Scientist: The target is ribosome maturation factor RimM from Thermosipho melanesiensis: MIKTLHELLKDKVPIAVLGKTHGLNGELRLFPLTNMPEVIESLEEVFIYNEKVKKLLIGRIIHMSLANGYYIVKFRGIDTLNDAKKFVGSTLYIEKSRLPILSSDEYYFYEVIGMKVYDEKGIFLGNIDEVIQTGSNDVFVINKDTKDEILIPVIKEYVLQIDKKSNKIVVKLPEWLD

The starting antibody Fv, numbered sequentially along each chain, is: VH: QVQLQESGPGLVKPSETLSLTCTVSGFSVSDYPLHWVRQAPGKGLEWLGVISPSGKTYYNTPFTSRLTISVDTSKNQFSLKLSSVTAADTAVYYCARGTHFYITHWGQGTLVTVSS VL: EIVLTQSPDFQSVTPKEKVTITCRASQSGYGIAHWYQQKPDQSPKLLIKHNKSLLSGIPSRFSGSGSGTDFTLTINSLEAEDAATYYCQQFSDGSLTFGQGTKLEIK

The predicted pose of the binder on its target:
């Protein structure tokens, strides 16, 4: 039986990306994909996927420390610079069931990526392609890299509803955006 | 391939109207937000305004009473008119294409000198 | 109205050195800045959008970062062709605003 990547990852969520190596003892930079630092800081066992190799591995984190804008992570069994280089660019996943339950006015980034966006009149505007963290509020990027690209600050004035069950976001378009 | 090219008089007398046209190719003027930006000699970039695909315009505050941006879809062109010019309006004028939030493609720029 | 203040205004640098240009906004706005390069006698070119996203064809020695009101463009190993004026830019309430520019020259 051949399983597709989609089938292997359907019950998992991306929570971080591994960046370049750190030091000579197998450490890597880790960049969160979630807006919840306690999720990242409590990680023990993760699924590691590299798109170029298309192979899913299980990794166990034995040490993690916070640096300026990222984490430095040590995996069991990745002990040298050469070992660590093989994992640069990998995406870390966990099972969806391991995520804390959020309150109704909170969201994980993976929950909103791909959601359909409508204005208050019900006109379809596009899909969420990216969430940018800015140090104050998040910004939704709709239709990234197209002529119809829209940036919406995630504040109550502009984001009126996030309906995770219906896969739908309702926004108030700023007056200057048409 | 996307191109934008400014055209118009290089010399304008004080108190008259500066008028420039941007001729574009590789896209339709009706599909993208279209911007004008200027740069006085030796100075930085100054955003003048934008016209959206819907025809709605937004002008930088100092220019709201003097600036008109318009589109001619039949010629695939858009235009700048700046009335009541002074020497302070001497600059290189760029037409540009982008989103409402940033600019992705720039014209070559054309110098307009305001002098008697 | 947002004012963007860049630092430094001018810097003379040696090839292969790391260069850092800062941009500070007077208000938080969206917390997003974009960066343009303008070589002498040329039109500006978009280098980085959305704080850190490099445009296609831009060398990996360029990087951007920022949050809140403070934004940074970094050139990790300067090359002679990087001699240019660099502008940060933000969007607020329908308008674009540019910083005053930072001119880099090669020693």
């Amino acid at each position: 039986m051949i399983k597709t990547l989609h089938e292997l990852l359907k019950d998992k969520v991306p929570i971080a990306v591994l960046g370049k190596t750190h030091g000579l003892n197998g450490e890597l930079r880790l960049f969160p994909l979630t807006n919840m630092p306690e999720v990242i800081e409590s990680l023990e066992e993760v699924f590691i996927y590299n798109e170029k190799v298309k192979k899913l591995l299980i990794g166990r984190i034995i040490h993690m420390s916070l640096a300026n804008g990222y984490y430095i992570v040590k995996f069991r069994g990745i002990d040298t610079l050469n070992d660590a280089k093989k994992f640069v660019g990998s995406t870390l996943y966990i099972e969806k069931s391991r995520l804390p339950i959020l309150s109704s006015d909170e969201y994980y980034f993976y929950e909103v990526i791909g959601m359909k966006v409508y204005d208050e009149k019900g006109i379809f505007l596009g899909n969420i392609d990216e969430v940018i963290q800015t140090g104050s509020n998040d910004v939704f990027v709709i239709n990234k890299d197209t002529k119809d690209e829209i940036l919406i600050p995630v504040i109550k004035e502009y984001v009126l509803q996030i309906d995770k069950k219906s896969n739908k976001i309702v926004v108030k378009l700023p007056e200057w955006l048409d | 391939q996307v191109q934008l090219q400014e055209s118009g008089p290089g010399l304008v007398k004080p108190s008259e109207t500066l008028s420039l046209t941007c001729t574009v190719s590789g896209f339709s003027v009706s599909d993208y937000p279209l911007h004008w930006v200027r740069q006085a000699p030796g100075k930085g970039l100054e955003w003048l305004g934008v016209i959206s695909p819907s025809g709605k315009t937004y002008y930088n505050t100092p220019f709201t009473s003097r600036l008109t941006i318009s589109v001619d879809t039949s010629k695939n062109q858009f235009s700048l008119k700046l009335s009541s010019v002074t020497a302070a309006d001497t600059a290189v004028y760029y037409c540009a294409r982008g989103t409402h939030f940033y600019i992705t493609h720039w014209g070559q720029g054309t110098l307009v000198t305001v002098s008697s | 109205e947002i004012v963007l203040t860049q630092s430094p205004d001018f810097q003379s640098v040696t090839p292969k050195e790391k260069v850092t240009i800062t941009c500070r906004a007077s208000q938080s706005g969206y917390g997003i800045a974009h960066w343009y390069q303008q070589k002498p006698d040329q039109s500006p070119k978009l280098l980085i959008k959305h704080n850190k996203s490099l445009l296609s064809g831009i060398p990996s020695r360029f990087s951007g970062s920022g949050s809140g009101t403070d934004f940074t463009l970094t050139i990790n190993s300067l090359e002679a062709e990087d001699a240019a004026t660099y502008y940060c830019q933000q969007f607020s309430d329908g308008s674009l605003t540019f910083g005053q520019g930072t001119k880099l020259e090669i020693k």

All structures and outcomes here come from computation, not from experimental measurement.

The first step swaps light-chain lysine 49, in the framework, to alanine. What happens?

Colleague: Predicted affinity decreases sharply. The lysine forms a salt bridge with target Asp145, which alanine cannot make. The variant has no reliable modelled placement, so blaming the lost charge pair is an inference. Lysine stays.

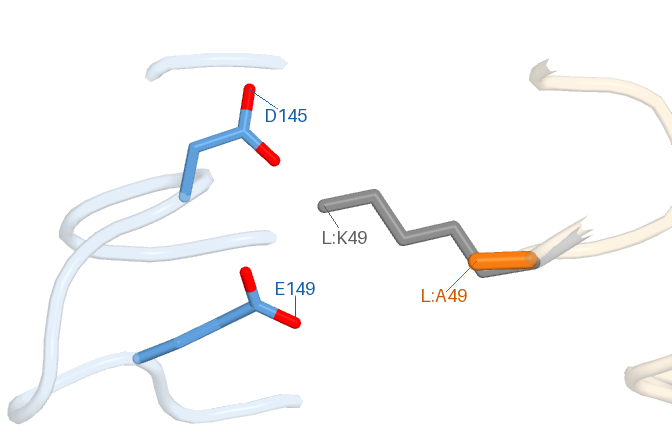
Light-chain lysine 49 to alanine, overlaid on the earlier pose, with the old side chain gray, the new one orange and target Asp145 and Glu149 blue. These views use one predicted model apiece and draw its polar contacts as dashes; the text counts only contacts that most of the models share.

Scientist: What about light-chain aspartate 93 to asparagine, in CDR-L3?

Colleague: Predicted binding is unchanged. Either residue only grazes target Trp176, so the negative charge seems to matter little here. We keep the starting design.

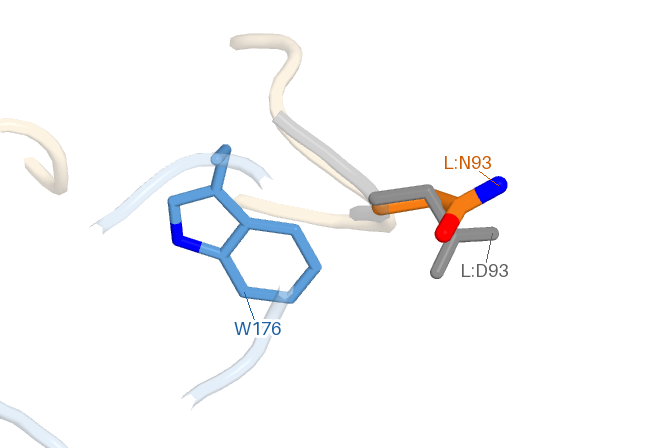
Light-chain aspartate 93 to asparagine, beside target Trp176.

Scientist: And heavy-chain tyrosine 58 to phenylalanine, in CDR-H2?

Colleague: That swap is predicted to be neutral. Tyrosine rests against target Trp176 and hydrogen-bonds to the target backbone at Glu175 and Trp176. Phenylalanine keeps the ring contact but lacks the hydroxyl for those bonds, suggesting they add little overall. The swap is not adopted.

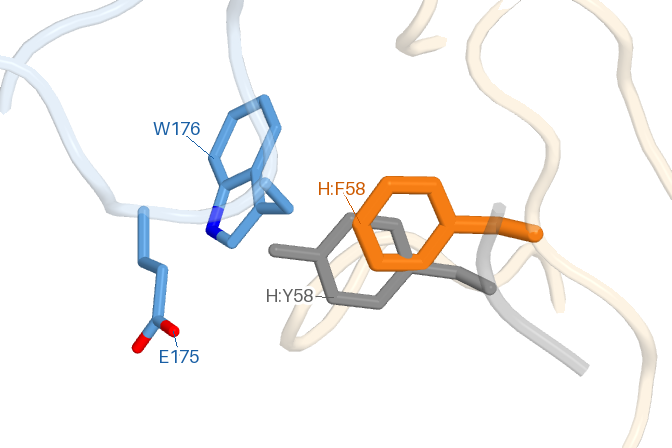
Heavy-chain tyrosine 58 to phenylalanine, with target Glu175 and Trp176.

Scientist: How does light-chain lysine 49 to histidine fare?

Colleague: It scores far below the starting design and is dropped. As with alanine, the antibody cannot be placed on the target with confidence. Histidine is shorter than lysine and mostly uncharged at neutral pH, so both results point to a need for a long, positive side chain reaching target Asp145.

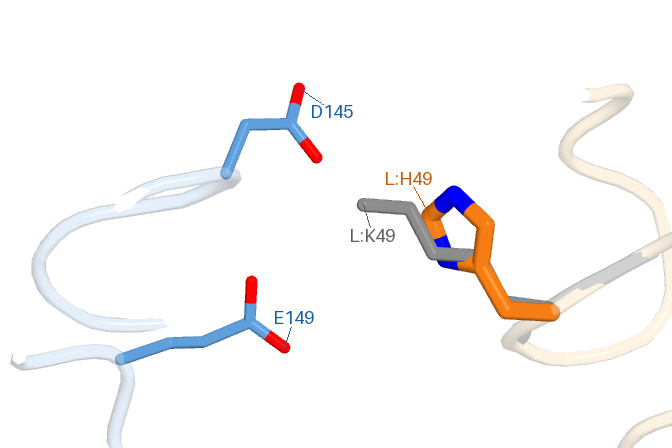
Light-chain lysine 49 to histidine, overlaid on the earlier pose, with target Asp145 and Glu149.

Scientist: What does heavy-chain tyrosine 58 to arginine do?

Colleague: Predicted affinity increases, making this the best design so far. Arginine gives up the hydrogen bonds to the target backbone and only brushes target Trp176, so the contacts do not explain the gain. Together with the phenylalanine result, it does suggest that tyrosine's interactions here are dispensable.

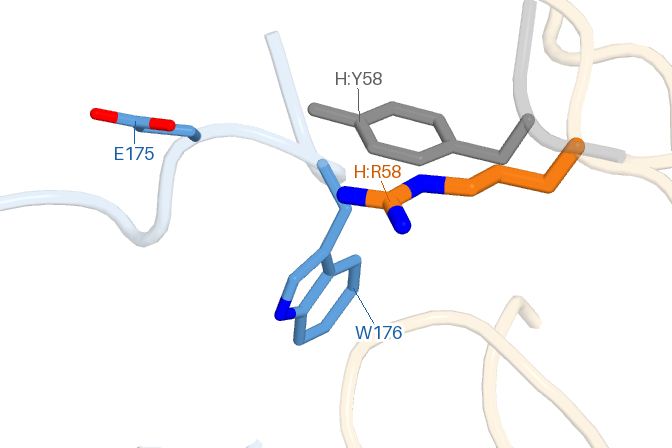
Heavy-chain tyrosine 58 to arginine, with target Glu175 and Trp176.

Scientist: With that arginine carried forward, what comes of heavy-chain proline 53 to lysine, also in CDR-H2?

Colleague: It scores about level with the best design so far. Proline has no consistent target contact, whereas lysine forms a salt bridge with target Asp148, and heavy-chain Ser54 gains a backbone hydrogen bond to target Asp178. But the new charge also lies near target Lys147, and repulsion may offset the attraction. Proline remains.

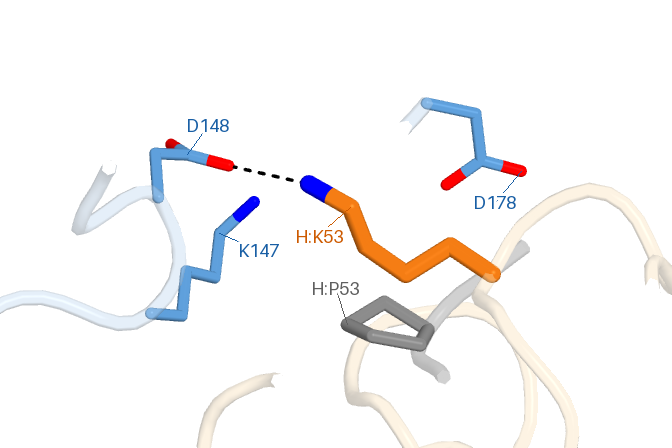
Heavy-chain proline 53 to lysine, with target Lys147, Asp148 and Asp178.

Scientist: The next step pairs heavy-chain proline 33 to alanine, in CDR-H1, with heavy-chain threonine 99 to isoleucine, in CDR-H3. What is the result?

Colleague: The modelled interface improves, and both swaps are kept. Alanine loses proline's faint contact with target Lys147. Threonine lies against target Glu149, while isoleucine reaches both Glu149 and Lys147. Its larger hydrocarbon side chain may suit the nonpolar stems of those charged residues, but the swaps come together, so neither can take the credit alone. The backbone hydrogen bond from heavy-chain Ser54 to target Asp178 appears here too.

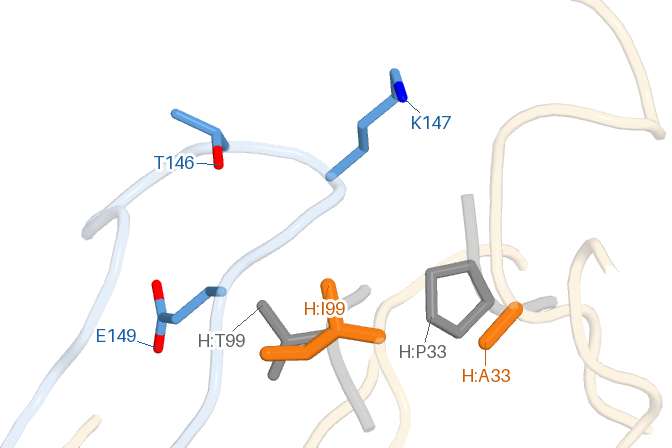
Heavy-chain threonine 99 to isoleucine and proline 33 to alanine, with target Thr146, Lys147 and Glu149.

Scientist: How about heavy-chain proline 53 to arginine together with light-chain aspartate 93 to serine?

Colleague: Predicted binding is essentially unchanged, and neither is retained. Proline, which now skims target Asp178, gives way to an arginine that behaves like the earlier lysine, pairing with target Asp148 while sitting close to the positive target Lys147. Serine, like aspartate, hardly meets target Trp176.

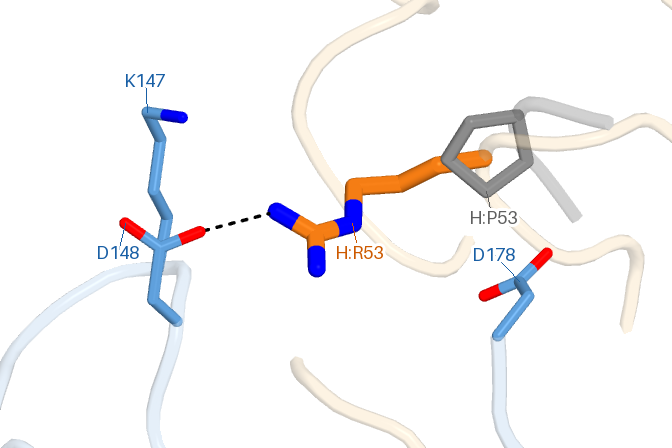
Heavy-chain proline 53 to arginine, with target Lys147, Asp148 and Asp178.

Scientist: And heavy-chain proline 53 to histidine?

Colleague: This is also predicted to be neutral. Histidine makes the same marginal contact with target Asp178 as proline. The position appears to tolerate quite different side chains without rewarding them, and proline stays.

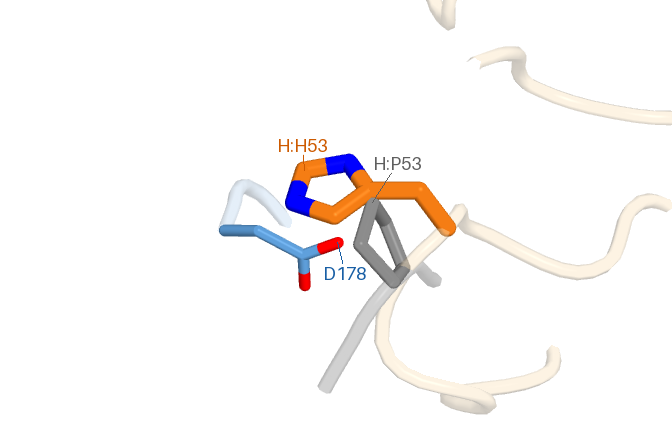
Heavy-chain proline 53 to histidine, beside target Asp178.

Scientist: What happens with heavy-chain phenylalanine 101 to tyrosine, in CDR-H3?

Colleague: Predicted binding is improved, and this becomes the best design so far. The ring still nestles against target Ile150, Leu151 and Trp176, and tyrosine adds a hydrogen bond to the backbone of Leu151. The likely advantage is a hydroxyl that satisfies a backbone polar group while the hydrophobic fit is preserved.

The gain comes despite losses elsewhere. Heavy-chain Ser52 and Ser54 lose their hydrogen bonds to target Asp178, and light-chain His50 loses contact with target Val141.

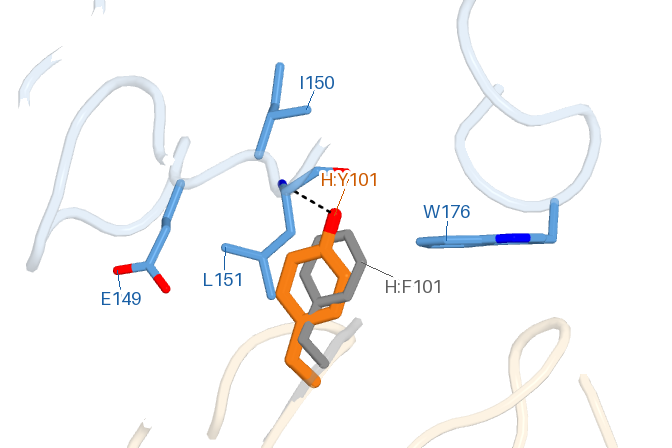
Heavy-chain phenylalanine 101 to tyrosine, with target Glu149, Ile150, Leu151 and Trp176.

Scientist: From there, what does light-chain isoleucine 32 to tyrosine do, in CDR-L1?

Colleague: The modelled interface deteriorates, so isoleucine is kept. It sits against target Ile132 and Val139, both hydrophobic strand residues. Tyrosine keeps those contacts and extends to target Leu151, but light-chain His50 loses its own contact with that leucine. The bulkier ring may be displacing a useful neighbour.

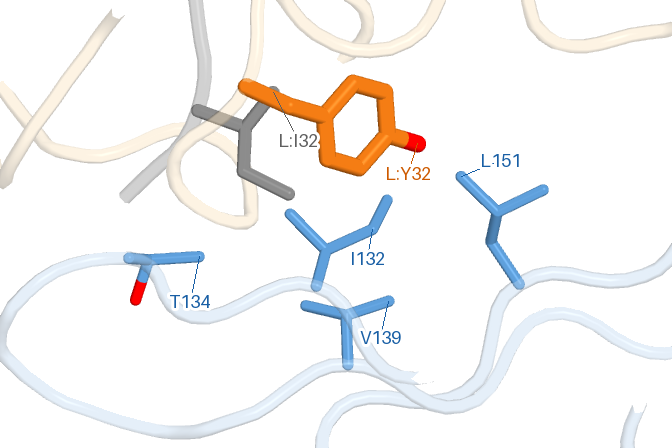
Light-chain isoleucine 32 to tyrosine, with target Ile132, Thr134, Val139 and Leu151.

Scientist: Next is heavy-chain tyrosine 101 to valine with light-chain glycine 31 to glutamine, in CDR-L1. How do they compare?

Colleague: The pair scores far below the best design so far and is discarded. Valine still touches target Leu151 but loses the backbone hydrogen bond and the contacts with target Ile150 and Trp176. Heavy-chain Ile99 also comes away from target Lys147.

Where glycine only grazes target Thr134, glutamine lies against it and hydrogen-bonds to both it and target Ser136. Light-chain Tyr30 also gains contact with target Trp176, and light-chain Lys49 a salt bridge with target Glu149. Losing the aromatic ring plausibly outweighs all this, though the glutamine's effect is not isolated.

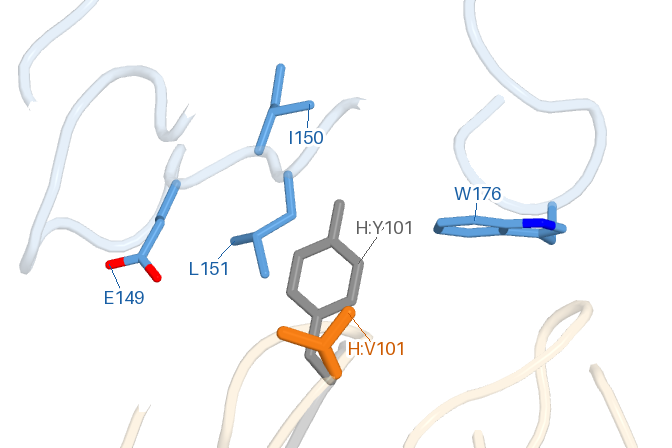
Heavy-chain tyrosine 101 to valine, with target Glu149, Ile150, Leu151 and Trp176.

Scientist: What about heavy-chain tyrosine 32 to glutamine, in CDR-H1, plus heavy-chain histidine 100 to phenylalanine, in CDR-H3?

Colleague: Predicted binding is reduced, and neither goes forward. Tyrosine lies along target Lys147, which glutamine scarcely reaches. Phenylalanine contacts target Trp176 and Leu177 as histidine does. An aromatic face suits lysine's long side chain, so its removal is a plausible cause, but the histidine swap could contribute as well.

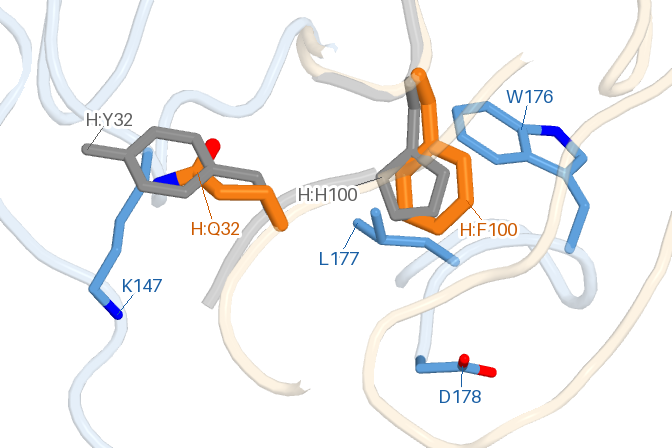
Heavy-chain histidine 100 to phenylalanine and tyrosine 32 to glutamine, with target Lys147, Trp176, Leu177 and Asp178.

Scientist: And heavy-chain isoleucine 99 to threonine, combined with light-chain isoleucine 32 to valine?

Colleague: That combination is predicted to be deleterious, so both isoleucines stay. Threonine trades close contact with target Lys147 and Glu149 for a light touch on target Thr146 and Glu149. Valine holds on to target Ile132 but loses target Val139. Heavy-chain Ser52 regains its hydrogen bond to target Asp178, and heavy-chain Ser54 settles against the same residue, without making up the difference. Both smaller side chains seem to fill the interface less well, and their shares cannot be separated.

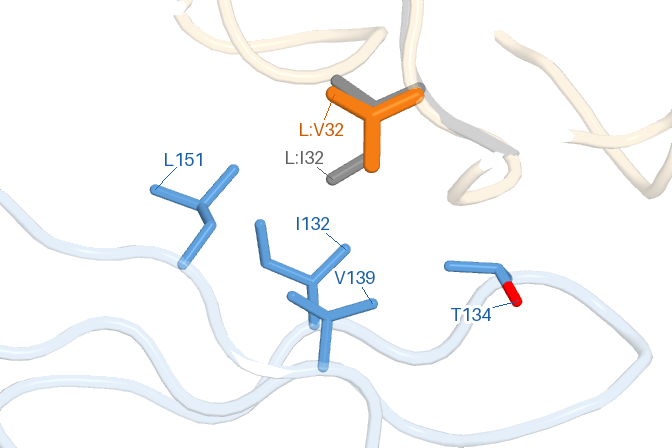
Light-chain isoleucine 32 to valine, with target Ile132, Thr134, Val139 and Leu151.

Scientist: How does heavy-chain serine 54 to histidine fare, in CDR-H2?

Colleague: Predicted affinity stays about the same. Histidine rests against target Asp178, which serine only brushes, but extra contact with this terminal residue seems to bring little. Serine is retained.

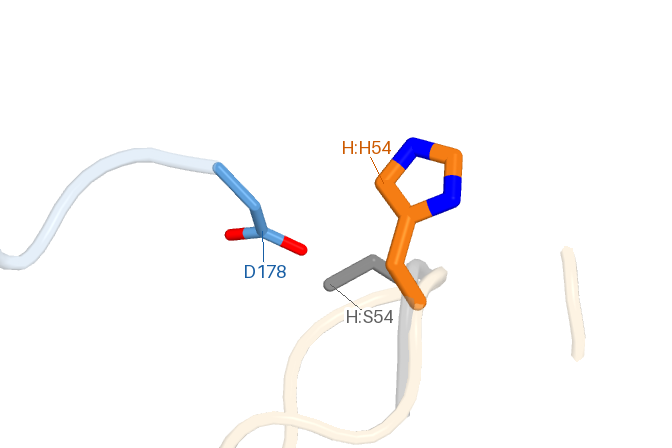
Heavy-chain serine 54 to histidine, beside target Asp178.

Scientist: Which design is best overall?

Colleague: The one with heavy-chain proline 33 to alanine, tyrosine 58 to arginine, threonine 99 to isoleucine and phenylalanine 101 to tyrosine, and an unaltered light chain. It scores far above the start, and its interface is predicted with confidence.

Its sequence is: VH: QVQLQESGPGLVKPSETLSLTCTVSGFSVSDYALHWVRQAPGKGLEWLGVISPSGKTRYNTPFTSRLTISVDTSKNQFSLKLSSVTAADTAVYYCARGIHYYITHWGQGTLVTVSS VL: EIVLTQSPDFQSVTPKEKVTITCRASQSGYGIAHWYQQKPDQSPKLLIKHNKSLLSGIPSRFSGSGSGTDFTLTINSLEAEDAATYYCQQFSDGSLTFGQGTKLEIK

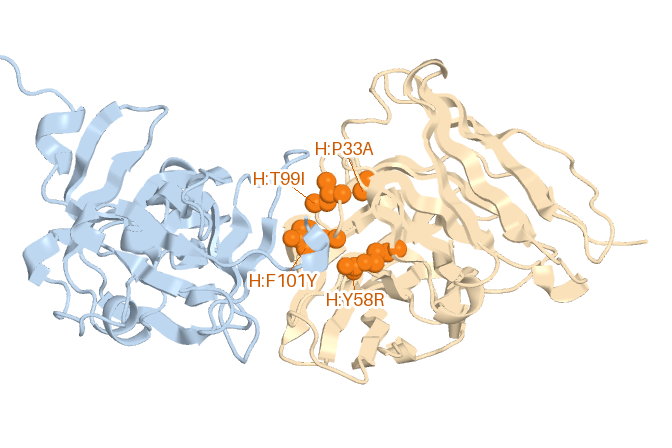
The whole final complex, with the target pale blue, the binder pale orange and side chains that differ from the start as orange spheres.

Scientist: So what does this target want from a binder?

Colleague: The predictions favor a long positive side chain at light-chain position 49, where lysine meets target Asp145. They also favor an aromatic ring at heavy-chain position 101 against target Ile150, Leu151 and Trp176, preferably tyrosine, which can bond to the backbone. Light-chain position 32 suits a medium hydrophobic residue, with isoleucine spanning target Ile132 and Val139. On the less certain evidence of paired swaps, they favor heavy-chain Tyr32 and Ile99 against target Lys147, alongside heavy-chain Ala33. Arginine is preferred at heavy-chain position 58, for unclear reasons.

The modelled interface also draws on heavy-chain Tyr102 and light-chain His50 hydrogen-bonding to target Glu149, heavy-chain His100 and light-chain Phe91 against target Trp176, and light-chain Tyr30 against target Leu151 and Pro153, though no step isolates these.

The swaps tried at heavy-chain positions 53 and 54 and light-chain position 93 offer little, even when they add contacts. What the predictions argue against is removing the charge at light-chain position 49, adding bulk at light-chain position 32 and, probably, shrinking the side chains that cover the target's hydrophobic strand residues.